# Fitting a nanobody to ribosomal protein uL18

A surface that mixes greasy side chains with exposed backbone and acidic groups poses a double problem: a binder must cover the hydrocarbon without stranding polar atoms away from water. This site, on large ribosomal subunit protein uL18 from Actinomycetota, spread that mixture over a helix, strands and adjoining loops.

Target sequence: MVMKTKNPRIKRKIRIRKKIYGTATKPRLAVFKSNKNIYVQAIDDLGQSTIATASTLSSELKNQNLTVEISKKVGEKLGEALNEIGVKEAVFDRGGYIYHGRVQAVAEGIREKGIKF

Starting nanobody, numbered sequentially along its chain: DVQLQESGGGLVQAGGSLRLSCAASGSLLSFFATGWWRQAPGKEREFVARINSKGTPVLADSVKGRFTISIDSAENTLALQMNRLKPEDTAVYYCFALNFRSYWGQGTQVTVSS

Modelled complex:
Amino acid sequence: MVMKTKNPRIKRKIRIRKKIYGTATKPRLAVFKSNKNIYVQAIDDLGQSTIATASTLSSELKNQNLTVEISKKVGEKLGEALNEIGVKEAVFDRGGYIYHGRVQAVAEGIREKGIKF
Amino acid sequence: DVQLQESGGGLVQAGGSLRLSCAASGSLLSFFATGWWRQAPGKEREFVARINSKGTPVLADSVKGRFTISIDSAENTLALQMNRLKPEDTAVYYCFALNFRSYWGQGTQVTVSS
Repeated sequence: MVMKTKNPRIKRKIRIRKKIYGTATKPRLAVFKSNKNIYVQAIDDLGQSTIATASTLSSELKNQNLTVEISKKVGEKLGEALNEIGVKEAVFDRGGYIYHGRVQAVAEGIREKGIKF
Repeated sequence: DVQLQESGGGLVQAGGSLRLSCAASGSLLSFFATGWWRQAPGKEREFVARINSKGTPVLADSVKGRFTISIDSAENTLALQMNRLKPEDTAVYYCFALNFRSYWGQGTQVTVSS
């Protein structure tokens, strides 16, 4: 009999959120991954607002397969956006995903733009 | 495309005040962040302040306590109130707005004399 009750990523995401939160000056970098797309937001949890986003849904990346390389470009775009608004530090939230592959590539792309986390 | 136009720059004596405004062709409340950068001659641009659509401001340490940022949603303008101005505040001040793209104004000159 197949257990179909739970998505392990959702359980990990809930636990991580209880320990990690963002502010306007040190936002939370939240990752979401689907089969075809990866999305990252910089979130001010205290102010309940998003302060930057990037994803593979952008026109430059839309028609490309989701790879580690494309995921790193998404991270670079977010890092550029954060620099444009004067953000230097953040807290990374892997969204319940294991830290490797495409999720790790997003983080590396953000770090290459000088964001510390 | 969103267009941003700064106004309110000028010459002011040290210790004085000046209010910059930024008018936008689209709703400022639709952006994740709007704010100000400045660039003095021969220097790299410097972050000054930003504000989100909920009114939460962030100011650079160099201007905290002296500058205030706000959005007038009825007039769709972003304002930077600059008090206790110093000669080191002399720069071209640029308005910016960020959503999935960044938008910049042409800049307005602020000159603070001793």

All structures and outcomes here were computed by a predictive model, and real binding may differ.

## 1. Positions 96 and 98

The first design put methionine in place of Phe96 and valine in place of Leu98, in the binder's CDR3 loop. Both original residues touched target Ile85, and Leu98 also met Ala81 on the same helix. The result was far inferior by the score, with no reliable placement on the target. Poorer coverage of the helix was a plausible cause, though neither swap could be blamed alone.

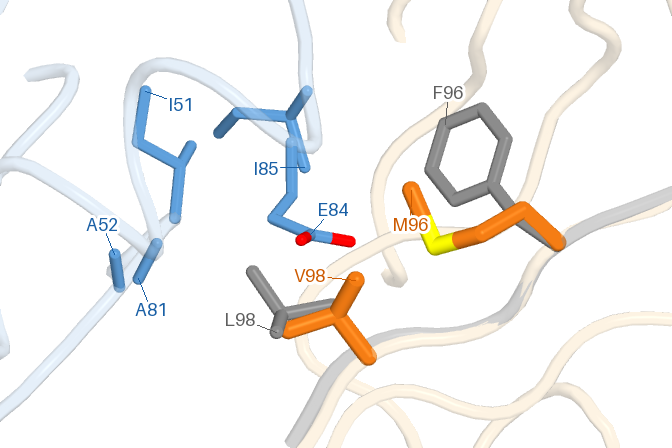
Met96 and Val98 (orange, old side chains gray) are laid onto the earlier pose beside target Ile51, Ala52, Ala81, Glu84 and Ile85 (blue). In every panel, a dashed line is a polar contact in that particular model; the text goes by what most predictions agree on, which may be fewer bonds.

## 2. Positions 33 and 50

Leucine in place of Ala33, in CDR1, came with tryptophan in place of Arg50, in CDR2. Ala33 grazed target Ile85, while Arg50 hydrogen-bonded to the target backbone at Ala24 and Ile85. By the score this design was far inferior, and its pose was uncertain. Crowding or lost hydrogen bonds could have been responsible.

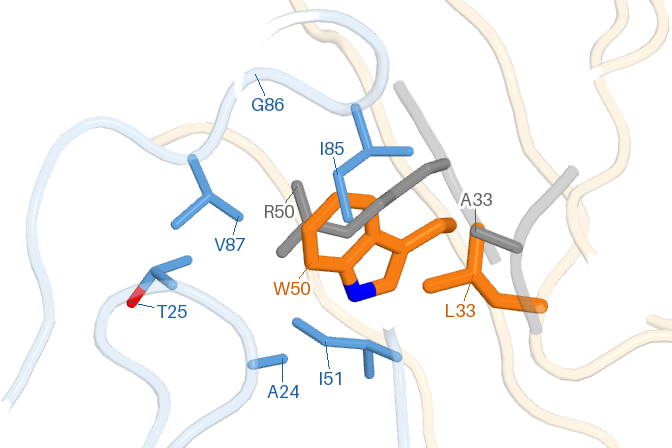
Leu33 and Trp50 are shown with target Ala24, Thr25, Ile51, Ile85, Gly86 and Val87.

## 3. Position 102

Next came glycine in place of Ser102, a CDR3 residue hydrogen-bonded to target Glu84. It proved far inferior, and no dependable complex emerged. Glycine lacks a hydroxyl and loosens the backbone, either of which might have mattered.

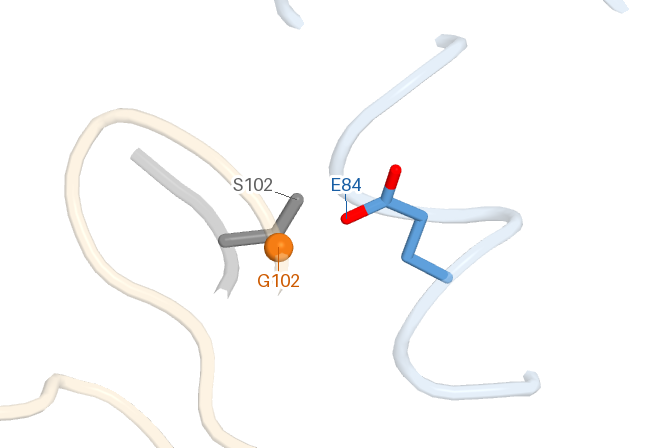
Gly102 is shown with target Glu84.

## 4. Position 102

Threonine in place of Ser102 altered the same partner of target Glu84. The score was essentially unchanged, so serine stayed. Threonine kept the hydrogen bond and also rested against Glu84, while binder Leu98 reached target Ala52. The shared hydroxyl seemed more important than the extra packing.

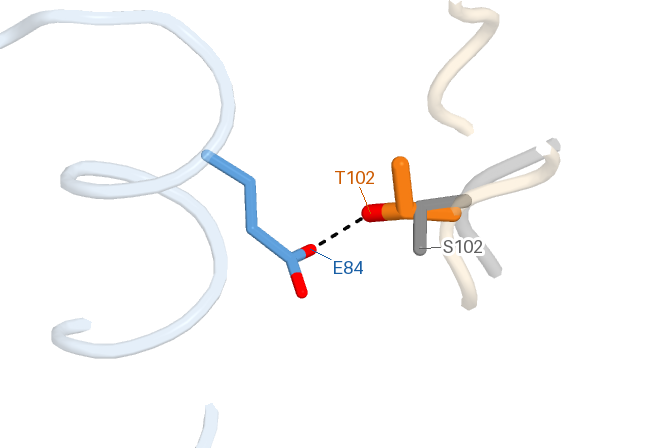
Thr102 appears beside target Glu84.

## 5. Position 96

This design carried tryptophan in place of Phe96, which lay against target Ile85. It scored as greatly inferior and could not be positioned with confidence. The double ring may have been too large for the space beside the helix.

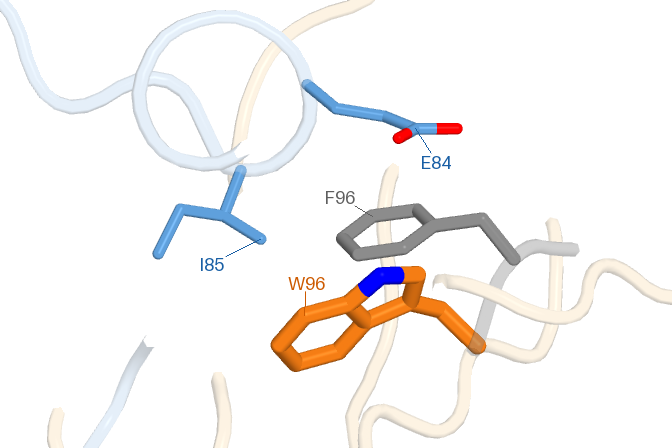
Trp96 is shown with target Glu84 and Ile85.

## 6. Position 32

Leucine went in place of Phe32, whose ring extended from CDR1 onto Thr50, Ile51 and Thr53 of a target strand. Superior by the score, this became the working design. Leu32 sat on target Ile51 and Ala52, suggesting that it suited this nonpolar stretch better than a ring spanning the flanking threonines.

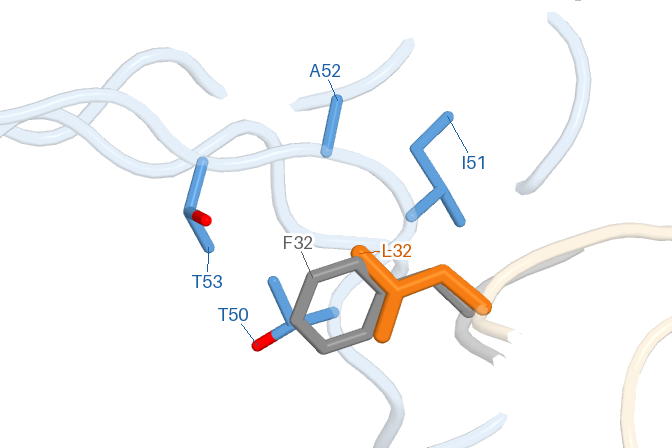
Leu32 appears with target Thr50, Ile51, Ala52 and Thr53.

## 7. Position 50

Tyrosine was tried in place of Arg50, which bonded to the target backbone at Ala24 and Ile85 and now also leaned on Ile85. The design was far inferior to the working design, and its placement was doubtful. Arginine can donate hydrogen bonds to separate carbonyls at once, a bridge that tyrosine probably could not reproduce.

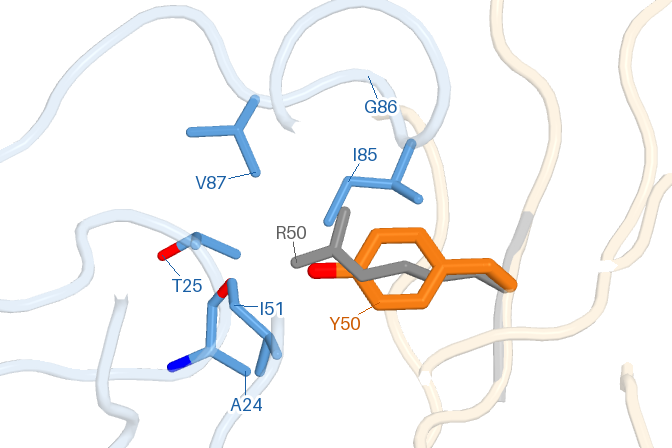
Tyr50 is laid onto the earlier pose with target Ala24, Thr25, Ile51, Ile85, Gly86 and Val87.

## 8. Position 32

Isoleucine in place of Leu32 reshaped the side chain covering target Ile51 and Ala52. The score rated it far inferior, and no trustworthy pose remained. Because the two residues are isomers, shape was the likely cause: isoleucine branches right beside the backbone.

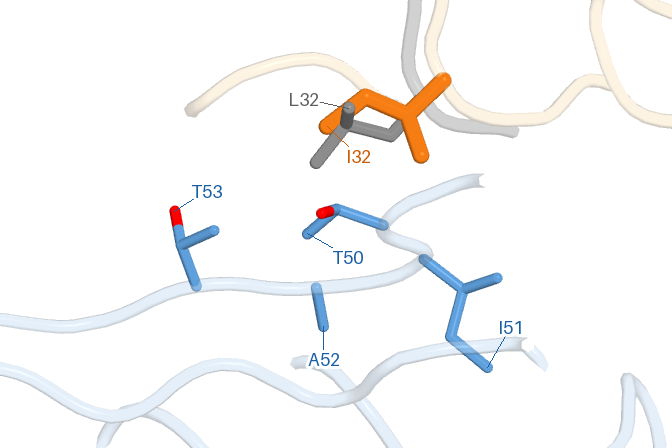
Ile32 is shown with target Thr50, Ile51, Ala52 and Thr53.

## 9. Position 98

Aspartate went in place of Leu98, the neighbor of target Ala81 and Ile85. This design came out far inferior, without a convincing complex. Burying a charge against those nonpolar residues would be expected to weaken binding.

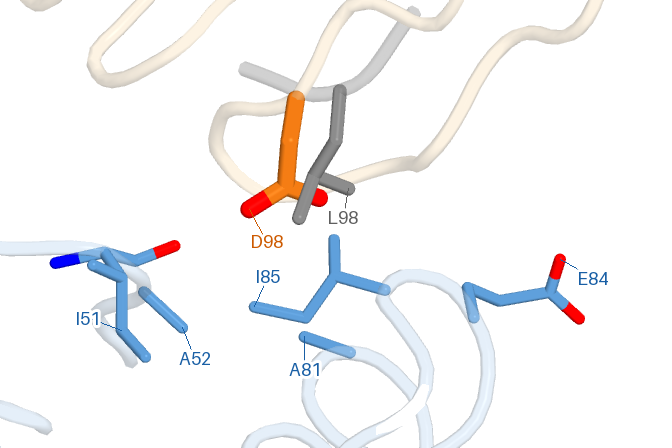
Asp98 appears with target Ile51, Ala52, Ala81, Glu84 and Ile85.

## 10. Position 58

In CDR2, aspartate was put in place of Val58, which rested on target loop residues Ala24 and Thr25. By the score it was far inferior, and the binder's position became unclear. A carboxylate probably made a poor substitute for valine's methyl groups.

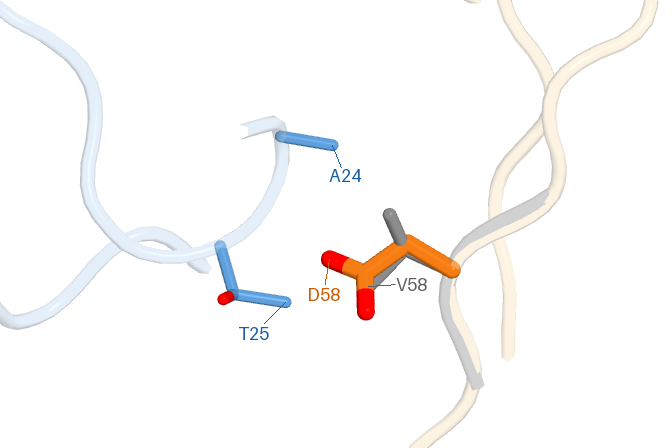
Asp58 is laid onto the earlier pose beside target Ala24 and Thr25.

## 11. Positions 32 and 58

This design combined glutamine in place of Leu32 with tyrosine in place of Val58. The leucine had covered target Ile51 and Ala52, and the valine target Ala24 and Thr25. The pair was far inferior and gave no reliable pose. Added polarity at 32, added bulk at 58, or both may have spoiled the fit.

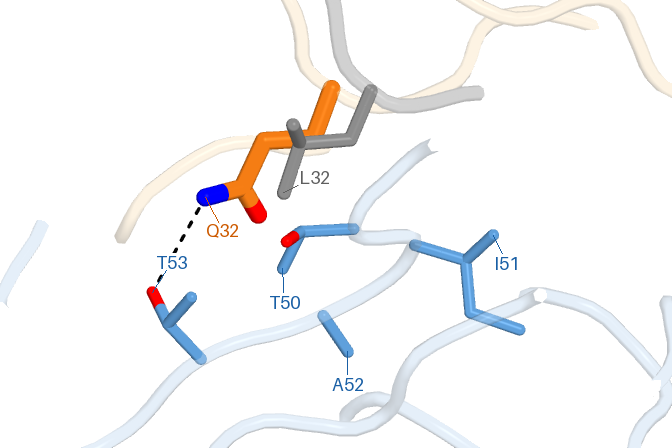
Gln32 is shown with target Thr50, Ile51, Ala52 and Thr53.

## 12. Position 58

Serine in place of Val58 offered target Ala24 and Thr25 a small, uncharged partner. The outcome was far inferior by the score, with the arrangement left uncertain. Together with the aspartate result, this pointed to lost nonpolar packing rather than charge alone.

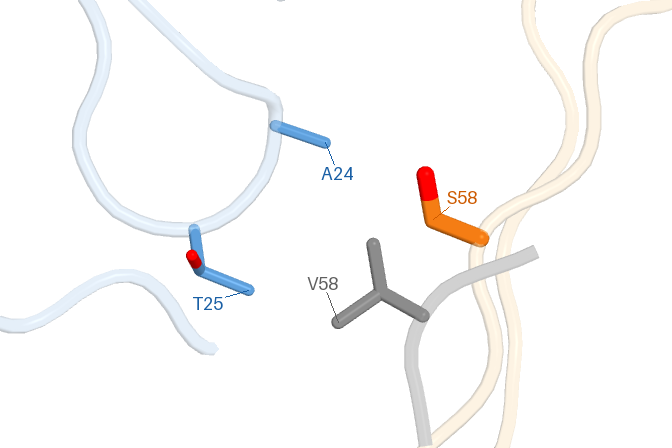
Ser58 appears beside target Ala24 and Thr25.

## 13. Position 98

Tyrosine went in place of Leu98, which contacted target Ala81 and Ile85. The result was far superior by the score and became the working design. Tyr98 kept those helix contacts, added target Ala52 and hydrogen-bonded to the backbone of target Thr53, a residue that binder Phe100 now touched. The ring apparently preserved the nonpolar cover while carrying a hydroxyl across to the strand.

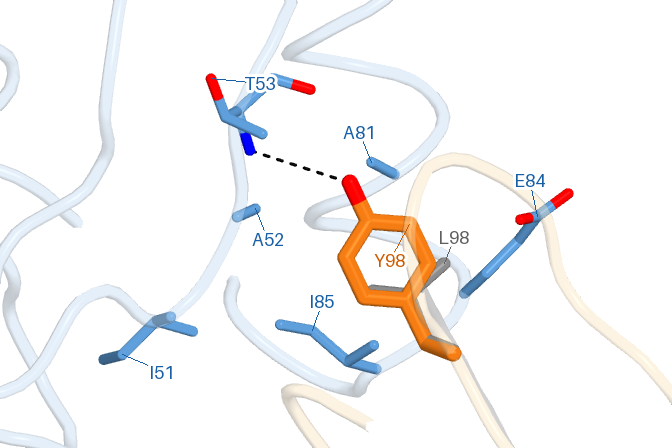
Tyr98 is shown with target Ile51, Ala52, Thr53, Ala81, Glu84 and Ile85.

## 14. Positions 52 and 102

Aspartate in place of Asn52, in CDR2, accompanied threonine in place of Ser102. The old residues hydrogen-bonded to target Ser49 and Glu84, respectively. The score judged this design superior, and both swaps were carried forward.

Both bonds survived, Thr102 pressed against target Glu84, and binder Ala33 settled onto target Ile85. Asp52 lay near target Asp44, a normally repulsive pairing, so its contacts did not explain the gain. Threonine alone had been neutral, but in a different background, leaving the credit unresolved.

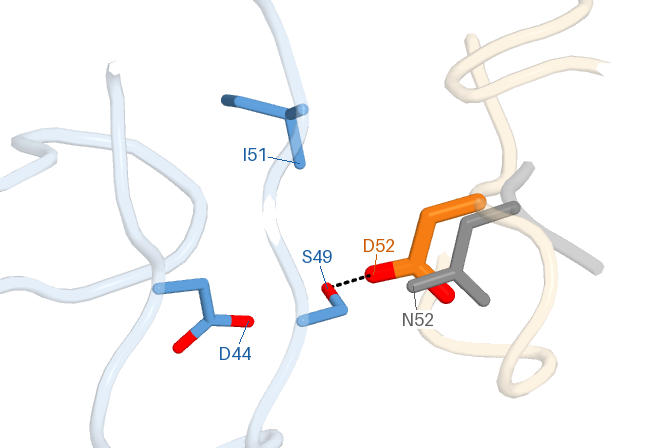
Asp52 appears with target Asp44, Ser49 and Ile51.

## 15. Position 96

Leucine was tried in place of Phe96, whose ring met target Ile85. This design was inferior by the score. Leu96 lost that contact and only brushed target Glu84. Since tryptophan had also fared poorly, phenylalanine seemed to offer enough reach without excess bulk.

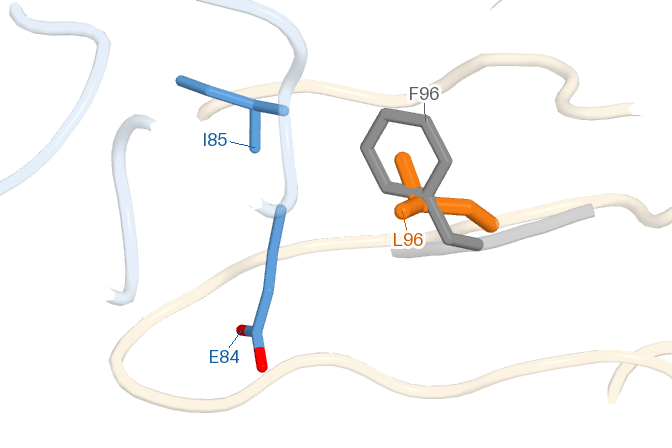
Leu96 is shown with target Glu84 and Ile85.

## 16. Positions 98 and 102

Methionine in place of Tyr98 came with proline in place of Thr102. The tyrosine had touched target Ala52, Ala81 and Ile85 and bonded to the Thr53 backbone, while the threonine had touched and bonded to target Glu84. By the score, the combination was far inferior.

Met98 lay on target Ala81, Glu84 and Ile85, and Pro102 on Glu84, but the hydrogen bonds vanished and binder Phe100 left target Thr53. A new salt bridge from binder Arg45 to target Glu84 did not compensate. Losing the hydroxyls plausibly hurt, although neither swap was tested alone.

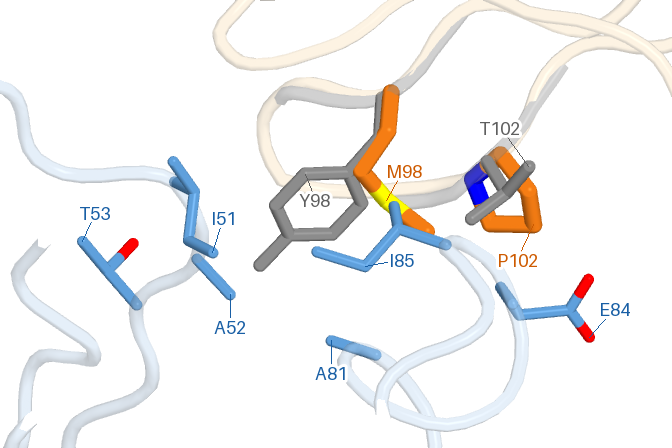
Met98 and Pro102 appear with target Ile51, Ala52, Thr53, Ala81, Glu84 and Ile85.

## 17. Position 33

Valine went in place of Ala33, which by now sat against target Ile85. The design scored about level, and alanine was retained. Val33 touched target Ile51 as well as Ile85, but binder Arg50 stopped packing against Ile85, so gain and loss may have cancelled.

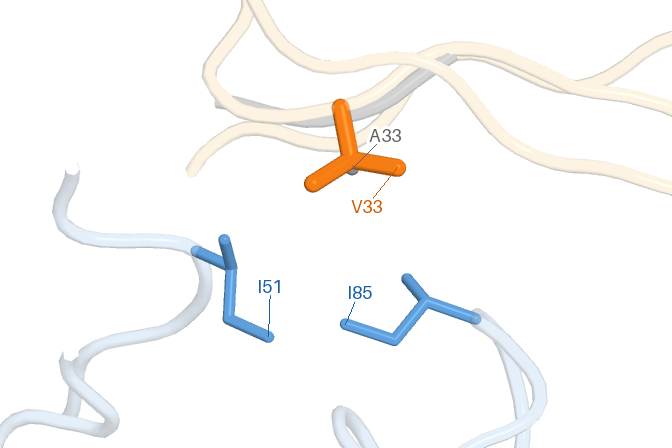
Val33 is shown with target Ile51 and Ile85.

## 18. Position 100

Valine in place of Phe100 shortened the CDR3 side chain resting on target Thr53. The design was neither clearly superior nor inferior, and the swap was not kept. Val100 made no lasting contact with the target, suggesting that the ring had contributed little.

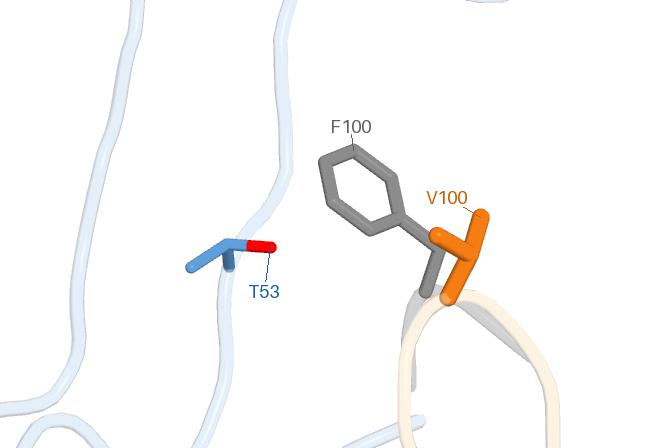
Val100 appears with target Thr53.

## The resulting nanobody

The best design overall was design 14, far superior to the start by the score and with a confidently predicted interface. It carried leucine in place of Phe32, aspartate in place of Asn52, tyrosine in place of Leu98 and threonine in place of Ser102.

Final sequence: DVQLQESGGGLVQAGGSLRLSCAASGSLLSFLATGWWRQAPGKEREFVARIDSKGTPVLADSVKGRFTISIDSAENTLALQMNRLKPEDTAVYYCFAYNFRTYWGQGTQVTVSS

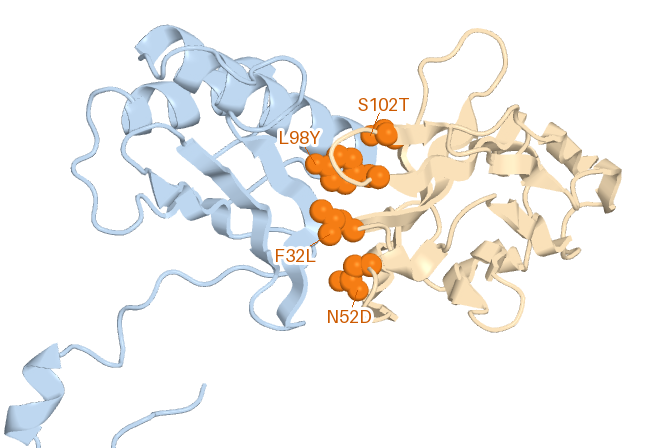
The whole final complex shows the target in pale blue, the binder in pale orange and the changed side chains as orange spheres.

## What this target wants from a binder

The predictions favored nonpolar cover around target Ile85, combined with hydrogen bonds to the target backbone. On the binder, that meant phenylalanine at 96, arginine at 50 bridging loop and helix, and tyrosine at 98 linking helix and strand. They also favored leucine at 32 on the strand, compact nonpolar valine at 58 on the loop, and a small hydroxyl-bearing residue at 102 for target Glu84.

Binder framework residues Trp37, Phe47 and Trp104, along with Lys54 in CDR2, also met the target but were never varied. Binder Asp52 was supported only alongside Thr102, while positions 33 and 100 tolerated valine without benefit.

The predictions disfavored resizing the side chain at 96, isoleucine at 32, tyrosine at 50, small polar residues at 58, aspartate at 98 and glycine at 102. Extra contacts alone did not ensure progress: the one large predicted gain came from a side chain that kept its existing packing while reaching a new backbone partner.